Engineer: The target is a response regulator from Flavobacterium: MKQLDTILLIDDDFATNYLHKKIISKSGIDTPIEVANDGEEGINKLLSLNKSINNENATILVFLDLNMPVMDGWGFLKQFAIIRSTVLCNVDLYVLSSSINPDDKARATSNSLVIDYYPKPLSIATLKNIRSNYL
The starting binder is a nanobody: QVKLEESGGGLVQAGGSLRLSCAASGRTSSINDVGWFRQTPGKERELVAAIRILDGRTHYADSVKGRFTISRDNAKSTVYLQMNSLKPEDTAVYYCAAQVYGESDLYWGPGTQVTVSS

This is the structural model for those sequences.
């Protein structure tokens, strides 16, 4: 099973990021959490984490919001696809959204870089299930 | 670096009002958001209200909606929390915290005590 090294929250909303940090902690997950406030910062932090971790057995767990200023979640996915071959670490990416639009879910889940799609906010049950995939 | 300092706490009777101030110094132009949190002994710190510095967008906890108002004065690098219709359950240490763009951890002030007597 893969090692979970870092969680990266990519979301522009202060209250959502704080809530998710608390829910992650309540789920029994002590993994370090990094925050990015738009897709561009998300890409930069992902690359920085990959370089500093420098370990093909380590996993960066990404929770990606779709609606953000500057670069949205779709823009992040496009850029990540371009740079994916340069990333040594495992990247497990989930899309989060408050959208009830089934087209957004279908589009997200058809992207090979996306593991799954969940509504915001993340639940403790969802996080515990995700956590069970790691050492 | 960002430094935060709260002021305006004190003792007030139920139904009364207080206004808290959070003065920011240092690299204040990098602050995205400021939040007010509160903590009672033995409980976790909870988010009370937050404001986006550039556009003024706000967030409030359900327990304070309609009673508390968060606002900003960007020229003074200061965020305020106006607390009206105070209840004994609002008694807590109130902290301000700032989120700086590009940084994952919050900057915290030392806190100010608010005590609401019945």
């Amino acid at each position: 099973m893969k090692q979970l090294d870092t969680i990266l929250l990519i979301d522009d909303d202060f209250a959502t990021n704080y809530l998710h940090k608390k829910i992650i902690s309540k789920s029994g997950i002590d993994t370090p959490i990094e925050v990015a406030n738009d897709g561009e910062e998300g890409i930069n932090k992902l690359l920085s984490l990959n370089k500093s971790i420098n370990n093909e057995n380590a996993t960066i767990l990404v929770f990606l919001d779709l609606n953000m200023p500057v670069m949205d979640g779709w823009g992040f996915l496009k850029q990540f696809a371009i740079i994916r071959s340069t990333v040594l670490c495992n990247v497990d990416l989930y899309v989060l959204s408050s959208s009830i639009n089934p087209d957004d879910k279908a589009r997200a889940t058809s992207n090979s870089l996306v593991i799954d799609y969940y509504p915001k906010p993340l639940s403790i049950a969802t996080l515990k299930n995700i956590r069970s995939n790691y050492l | 670096q960002v430094k935060l300092e709260e002021s305006g706490g004190g003792l007030v009777q139920a139904g009364g009002s207080l206004r808290l101030s959070c003065a920011a110094s240092g690299r204040t132009s990098s602050i995205n958001d400021v939040g007010w949190f509160r903590q009672t002994p033995g409980k976790e710190r909870e988010l009370v209200a937050a404001i986006r510095i550039l556009d003024g967008r706000t967030h409030y906890a359900d327990s304070v909606k309609g009673r508390f108002t968060i606002s900003r004065d960007n020229a003074k690098s200061t965020v305020y929390l106006q607390m009206n219709s105070l209840k004994p359950e609002d008694t807590a240490v109130y902290y301000c915290a700032a989120q700086v763009y590009g940084e994952s951890d919050l900057y915290w002030g030392p806190g100010t005590q608010v005590t609401v007597s019945s």
How does it sit?

Analyst: Every structure and binding outcome here is a computed estimate, and none has been measured. Numbering is sequential along each chain, not by an antibody scheme.

Binder Asp33, Phe37, Ala50, Gln99 and Leu106 gather around target Phe14, while the framework meets target Ala15, Tyr18 and Lys22. In CDR3, Tyr101 lies against target Asn37 and Glu41, and Gly102 and Ser104 hydrogen-bond to a polar patch that includes target Glu34, Glu41 and Lys45. This design is our first reference, and each round makes substitutions in the best binder so far.

Engineer: p.Asn32Gln: keep or toss, binding-wise?

Analyst: Either. Predicted binding is about the same, so the reference stays. The longer CDR1 amide retains the hydrogen bond to target Asn37 and adds packing there, but binder Gln99 loses its own bond to that residue. The changes may cancel.

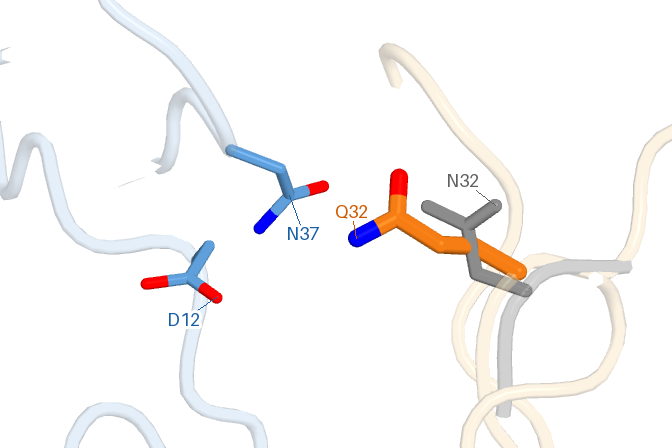
Close-up of p.Asn32Gln, with the old side chain gray, the new one orange, and target Asp12 and Asn37 blue. In every panel, a dashed line is a polar contact in that particular model; the description keeps to bonds found in a majority of the models.

Engineer: Would p.Tyr101Asn disrupt binding to the target?

Analyst: Yes, predicted binding is far worse. The tyrosine rests on target Asn37 and Glu41 and hydrogen-bonds to Asp38. The variant has no reliable pose, but asparagine is plausibly too short to cover that surface.

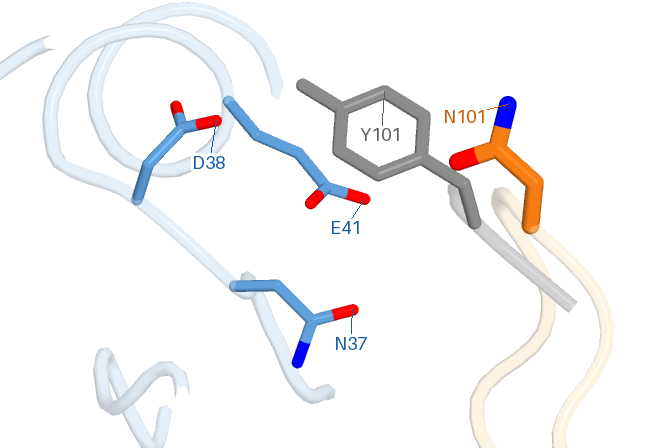
Binder p.Tyr101Asn beside target Asn37, Asp38 and Glu41.

Engineer: Can you tell me whether p.Tyr101Trp damages the interface?

Analyst: Yes, binding is expected to suffer badly. Tryptophan is aromatic too, yet this variant cannot be placed confidently. The site may need tyrosine's particular shape and its hydroxyl, a suitable partner for target Asp38.

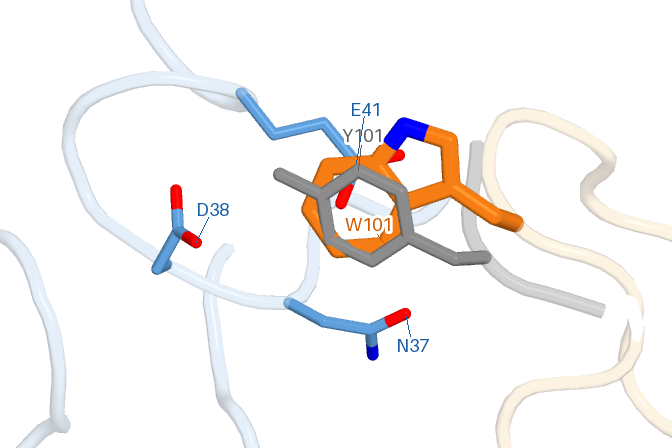
Binder p.Tyr101Trp beside target Asn37, Asp38 and Glu41.

Engineer: Would p.Asn32Phe make the binder better?

Analyst: Probably not; the prediction is worse. Phenylalanine's side chain cannot supply the hydrogen bond to target Asn37, and its own contacts are uncertain. Since glutamine is tolerated, the bulky, rigid ring may be the difficulty.

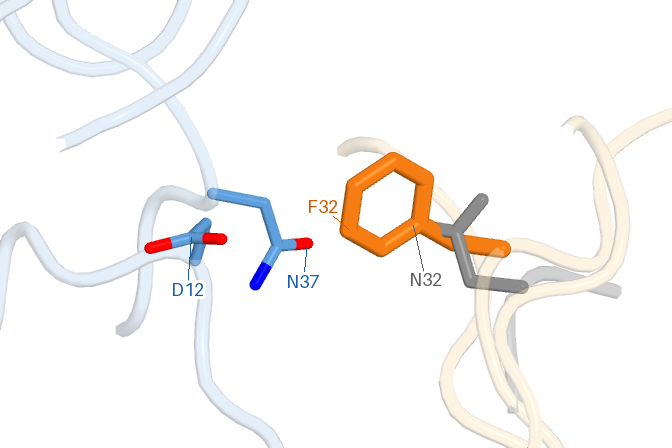
Binder p.Asn32Phe with target Asp12 and Asn37.

Engineer: Comment on whether p.Asp33Glu favours or disfavours binding.

Analyst: It strongly disfavours predicted binding. This CDR1 aspartate touches target Phe14, and no dependable pose emerges with glutamate. The charge is unchanged, which suggests that the extra length is hard to accommodate.

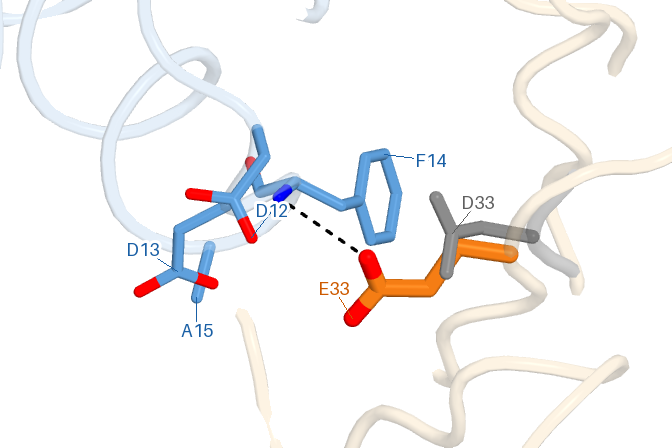
Binder p.Asp33Glu with target Asp12, Asp13, Phe14 and Ala15.

Engineer: p.Gly102Ser with p.Ser104Thr: keep or toss?

Analyst: Toss; modelled binding worsens. In the reference, the Gly102 backbone bonds to target Glu41 and Lys45, while binder Ser104 bonds to target Lys21, Glu34, Val35 and Lys45. Added bulk could disturb this network, but the new pose is uncertain and neither substitution can be blamed alone.

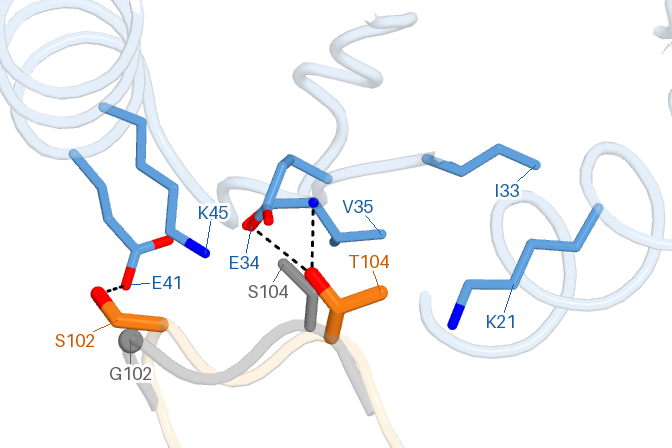
Binder p.Gly102Ser and p.Ser104Thr with target Lys21, Glu34, Val35, Glu41 and Lys45.

Engineer: Would p.Leu106Met disrupt binding?

Analyst: No, predicted binding looks undisturbed. Methionine preserves this CDR3 position's contact with target Phe14 and also reaches Tyr18, as binder Trp108 now does. Binder Gln99, however, loses its bond to target Asn37. With no net benefit, the reference stays.

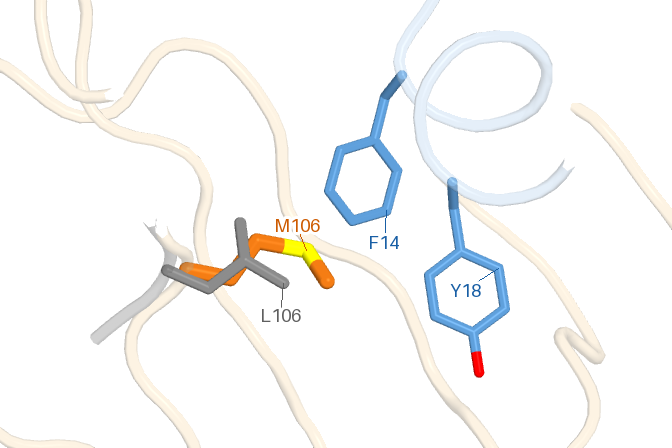
Binder p.Leu106Met beside target Phe14 and Tyr18.

Engineer: Can you tell me whether p.Asp33Ser damages the interface?

Analyst: No, it is predicted to benefit binding greatly, and this becomes the reference. Serine touches target Phe14 as aspartate does, and binder Arg52 loses a hydrogen bond to the target Asp12 backbone, so the contacts do not explain the gain. Perhaps a small, neutral group is easier to bury beside an aromatic ring than a carboxylate.

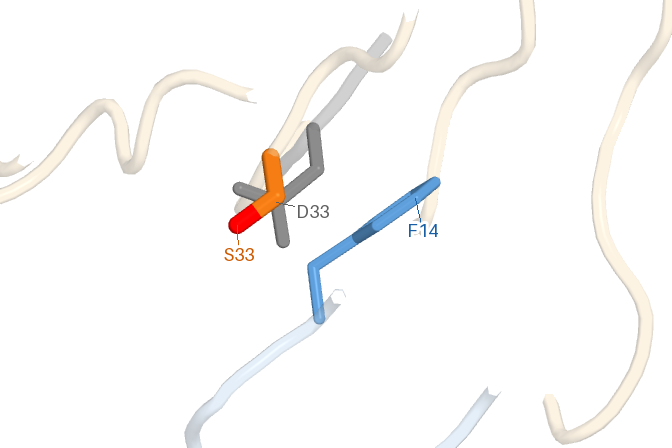
Binder p.Asp33Ser beside target Phe14.

Engineer: Would p.Asn32Leu make the binder better?

Analyst: Probably not; predicted binding looks unchanged, and the reference keeps Asn32. Leucine trades the hydrogen bond to target Asn37 for packing, and binder Gln99 also settles against that residue. The bond therefore seems dispensable.

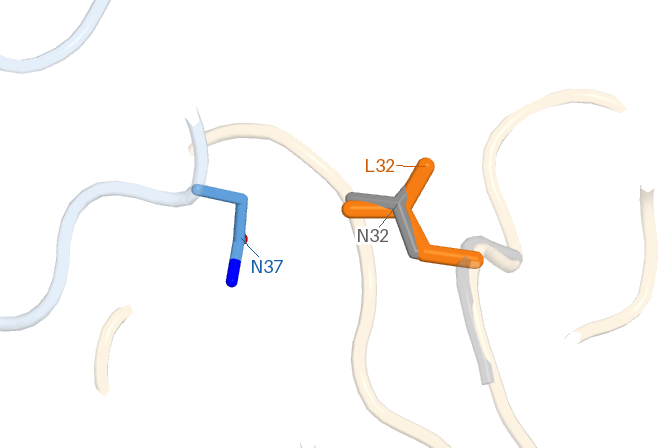
Binder p.Asn32Leu beside target Asn37.

Engineer: Comment on whether p.Asn32Leu together with p.Leu106Asp favours or disfavours binding.

Analyst: The pair favours predicted binding, and both enter the reference. Leu32 again rests on target Asn37, while binder Asp106 keeps the contact with target Phe14 and adds a salt bridge to Lys21. Binder Gln99 shifts its hydrogen bonding from target Asn37 to Asn17 and the Asp12 backbone, and binder Ala50 loses touch with target Phe14. Because p.Asn32Leu alone is neutral, the aspartate probably drives the gain, though the two could cooperate.

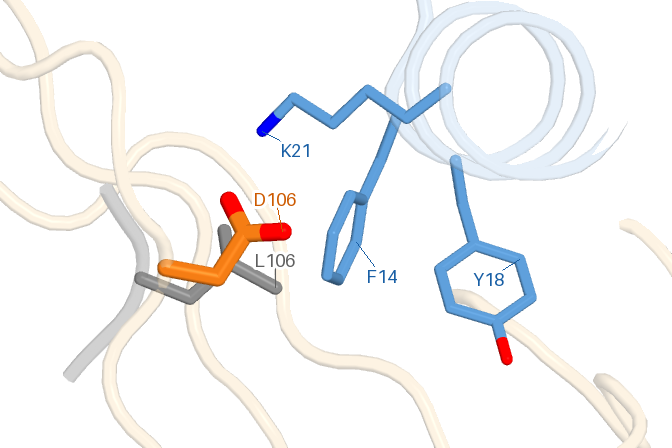
Binder p.Leu106Asp with target Phe14, Tyr18 and Lys21.

Engineer: p.Ser33Asn: keep or toss?

Analyst: Toss; computed binding worsens sharply. Asparagine still touches target Phe14 and gains a bond to the Asp12 backbone, but binder Gln99 loses its bonds to that backbone and to target Asn17. The larger side chain may displace the glutamine from its partners.

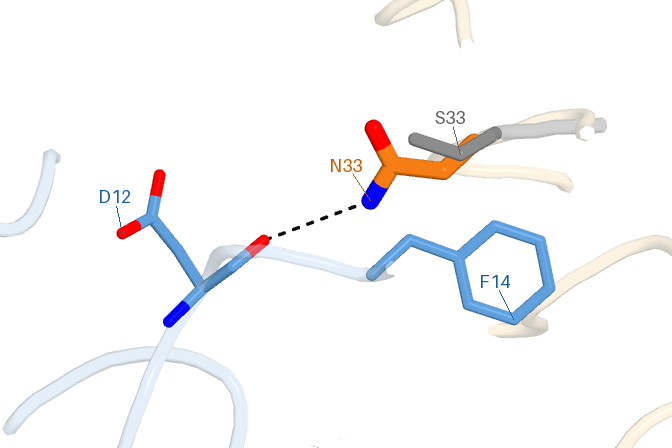
Binder p.Ser33Asn with target Asp12 and Phe14.

Engineer: Would p.Ser33Thr with p.Asp105Tyr disrupt binding?

Analyst: Yes, severely, according to the prediction. Ser33 lies against target Phe14, whereas Asp105 in CDR3 only grazes target Lys21. Threonine's methyl could crowd the ring, or replacing an acid with a bulky aromatic could unsettle the loop. There is no trustworthy pose, and this round cannot separate the two.

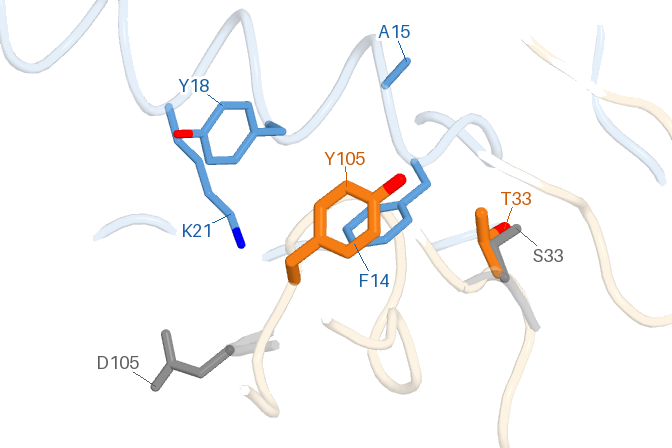
Binder p.Ser33Thr and p.Asp105Tyr laid onto the earlier design's pose, with target Phe14, Ala15, Tyr18 and Lys21.

Engineer: Can you tell me whether p.Gln99Leu damages the interface?

Analyst: Yes, binding is expected to suffer greatly. This CDR3 glutamine leans on target Phe14 while hydrogen-bonding to Asn17 and the Asp12 backbone. Leucine's side chain cannot make those bonds, which may be why no convincing pose appears.

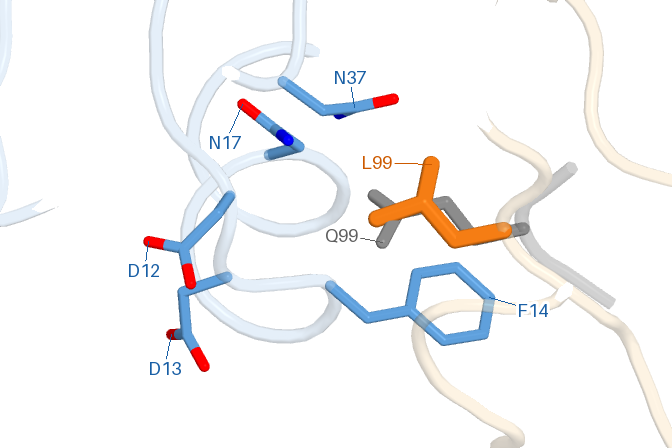
Binder p.Gln99Leu with target Asp12, Phe14, Asn17 and Asn37.

Engineer: Would p.Gln99Glu make the binder better?

Analyst: Probably not; the prediction is far worse, with the pose unresolved. Glutamate has glutamine's shape but cannot donate a hydrogen bond to a backbone carbonyl. It would also bring negative charge near target Asp12 and Asp13, a likely mismatch.

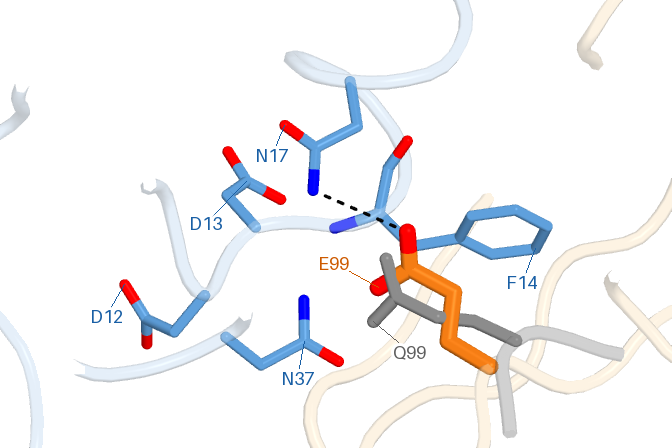
Binder p.Gln99Glu with target Asp12, Asp13, Phe14 and Asn17.

Engineer: Comment on whether p.Ala98Ser with p.Tyr101Leu favours or disfavours binding.

Analyst: The pair strongly disfavours modelled binding. CDR3 position 98 only brushes target Phe14 either way. Binder Leu101 lies against target Asp38 and Val70, without tyrosine's hydrogen bond or its packing on Asn37 and Glu41.

Binder Ser33 and Gln99 gain bonds to the target Phe14 backbone, but Gln99 loses its previous bonds, and binder Glu44 loses a salt bridge to target Lys26. Removing the tyrosine is the likelier cause given earlier rounds, though it is not isolated here.

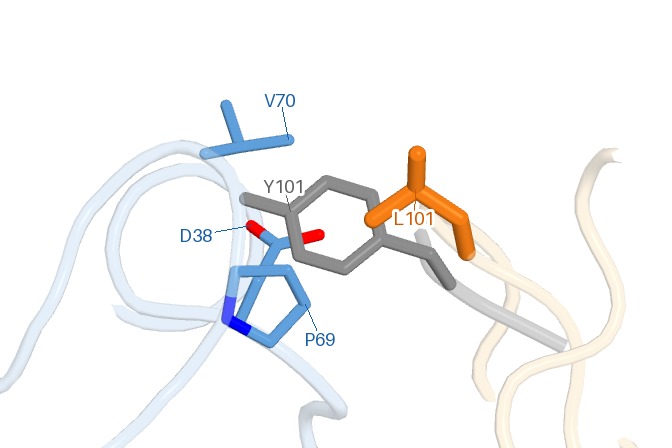
Binder p.Tyr101Leu with target Asp38, Pro69 and Val70, the old binder laid onto the new pose.

Engineer: p.Gln99Tyr: keep or toss?

Analyst: Toss; predicted binding falls steeply. The variant's placement is uncertain, but a large ring probably cannot fit beside target Phe14 and reproduce the amide's bonds to target Asp12 and Asn17.

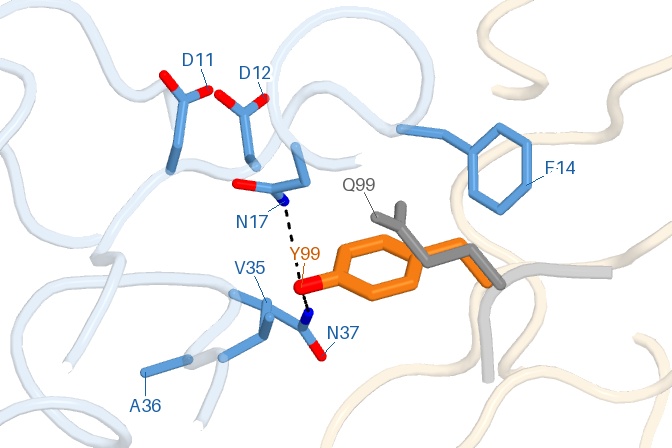
Binder p.Gln99Tyr with target Asp12, Phe14, Asn17 and Asn37.

Engineer: Would p.Gly35Pro disrupt binding?

Analyst: Yes, computed binding is far worse. This CDR1 glycine hardly meets target Phe14, so lost contact explains little, and the variant has no reliable pose. Proline restricts the backbone and removes its amide hydrogen, which might distort the strand supporting the binding surface.

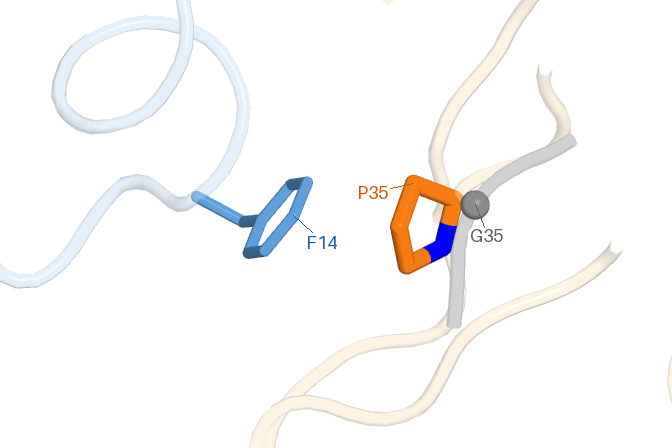
Binder p.Gly35Pro beside target Phe14.

Engineer: Can you tell me whether p.Ala50Val damages the interface?

Analyst: No, it is predicted to benefit binding, and it joins the reference. This CDR2 alanine has no consistent target contact, whereas valine reaches target Phe14. Its extra methyl groups plausibly fill a gap beside the ring, outweighing the lost contact between binder His59 and target Ala15.

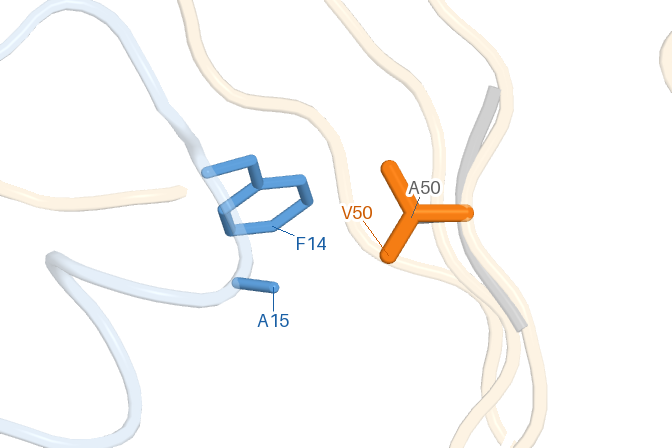
Binder p.Ala50Val beside target Phe14 and Ala15.

Engineer: Which design is best overall?

Analyst: The one carrying p.Asn32Leu, p.Asp33Ser, p.Ala50Val and p.Leu106Asp. Its predicted binding is far better than the starting design's, and its interface is confidently modelled.
Its sequence is: QVKLEESGGGLVQAGGSLRLSCAASGRTSSILSVGWFRQTPGKERELVAVIRILDGRTHYADSVKGRFTISRDNAKSTVYLQMNSLKPEDTAVYYCAAQVYGESDDYWGPGTQVTVSS

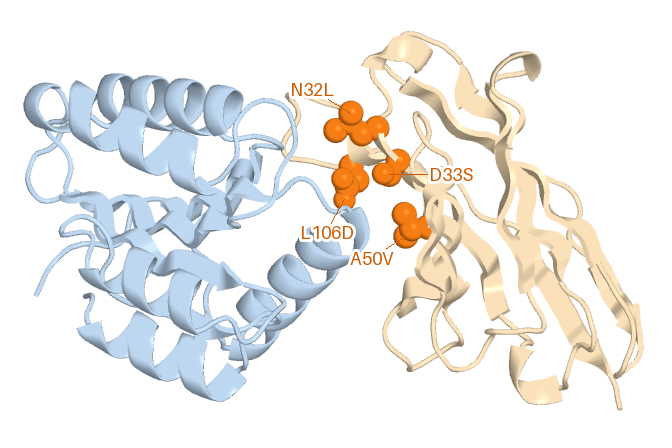
The final complex, with the target pale blue, the binder pale orange, and side chains that differ from the start as orange spheres.

Engineer: What does this target want from a binder?

Analyst: The predictions favour a close fit around target Phe14, with a small, neutral serine at binder position 33 and a hydrophobic valine at 50. Framework Phe37 and Trp108 cover target Tyr18, and binder Glu44 pairs with target Lys22 and Lys26, although these framework positions are untested.

Among polar contacts, they favour glutamine at 99 for target Asn17 and the Asp12 backbone, tyrosine at 101 for target Asn37, Asp38 and Glu41, and probably an acid at 106 for target Lys21. Binder Gly102 and Ser104 fare better as they are than enlarged together. Position 32 is more forgiving, accepting asparagine, glutamine or leucine.

They disfavour phenylalanine at binder position 32, larger or acidic side chains at 33, proline at 35, and replacements that give up the shape or hydrogen bonding of Gln99 or Tyr101.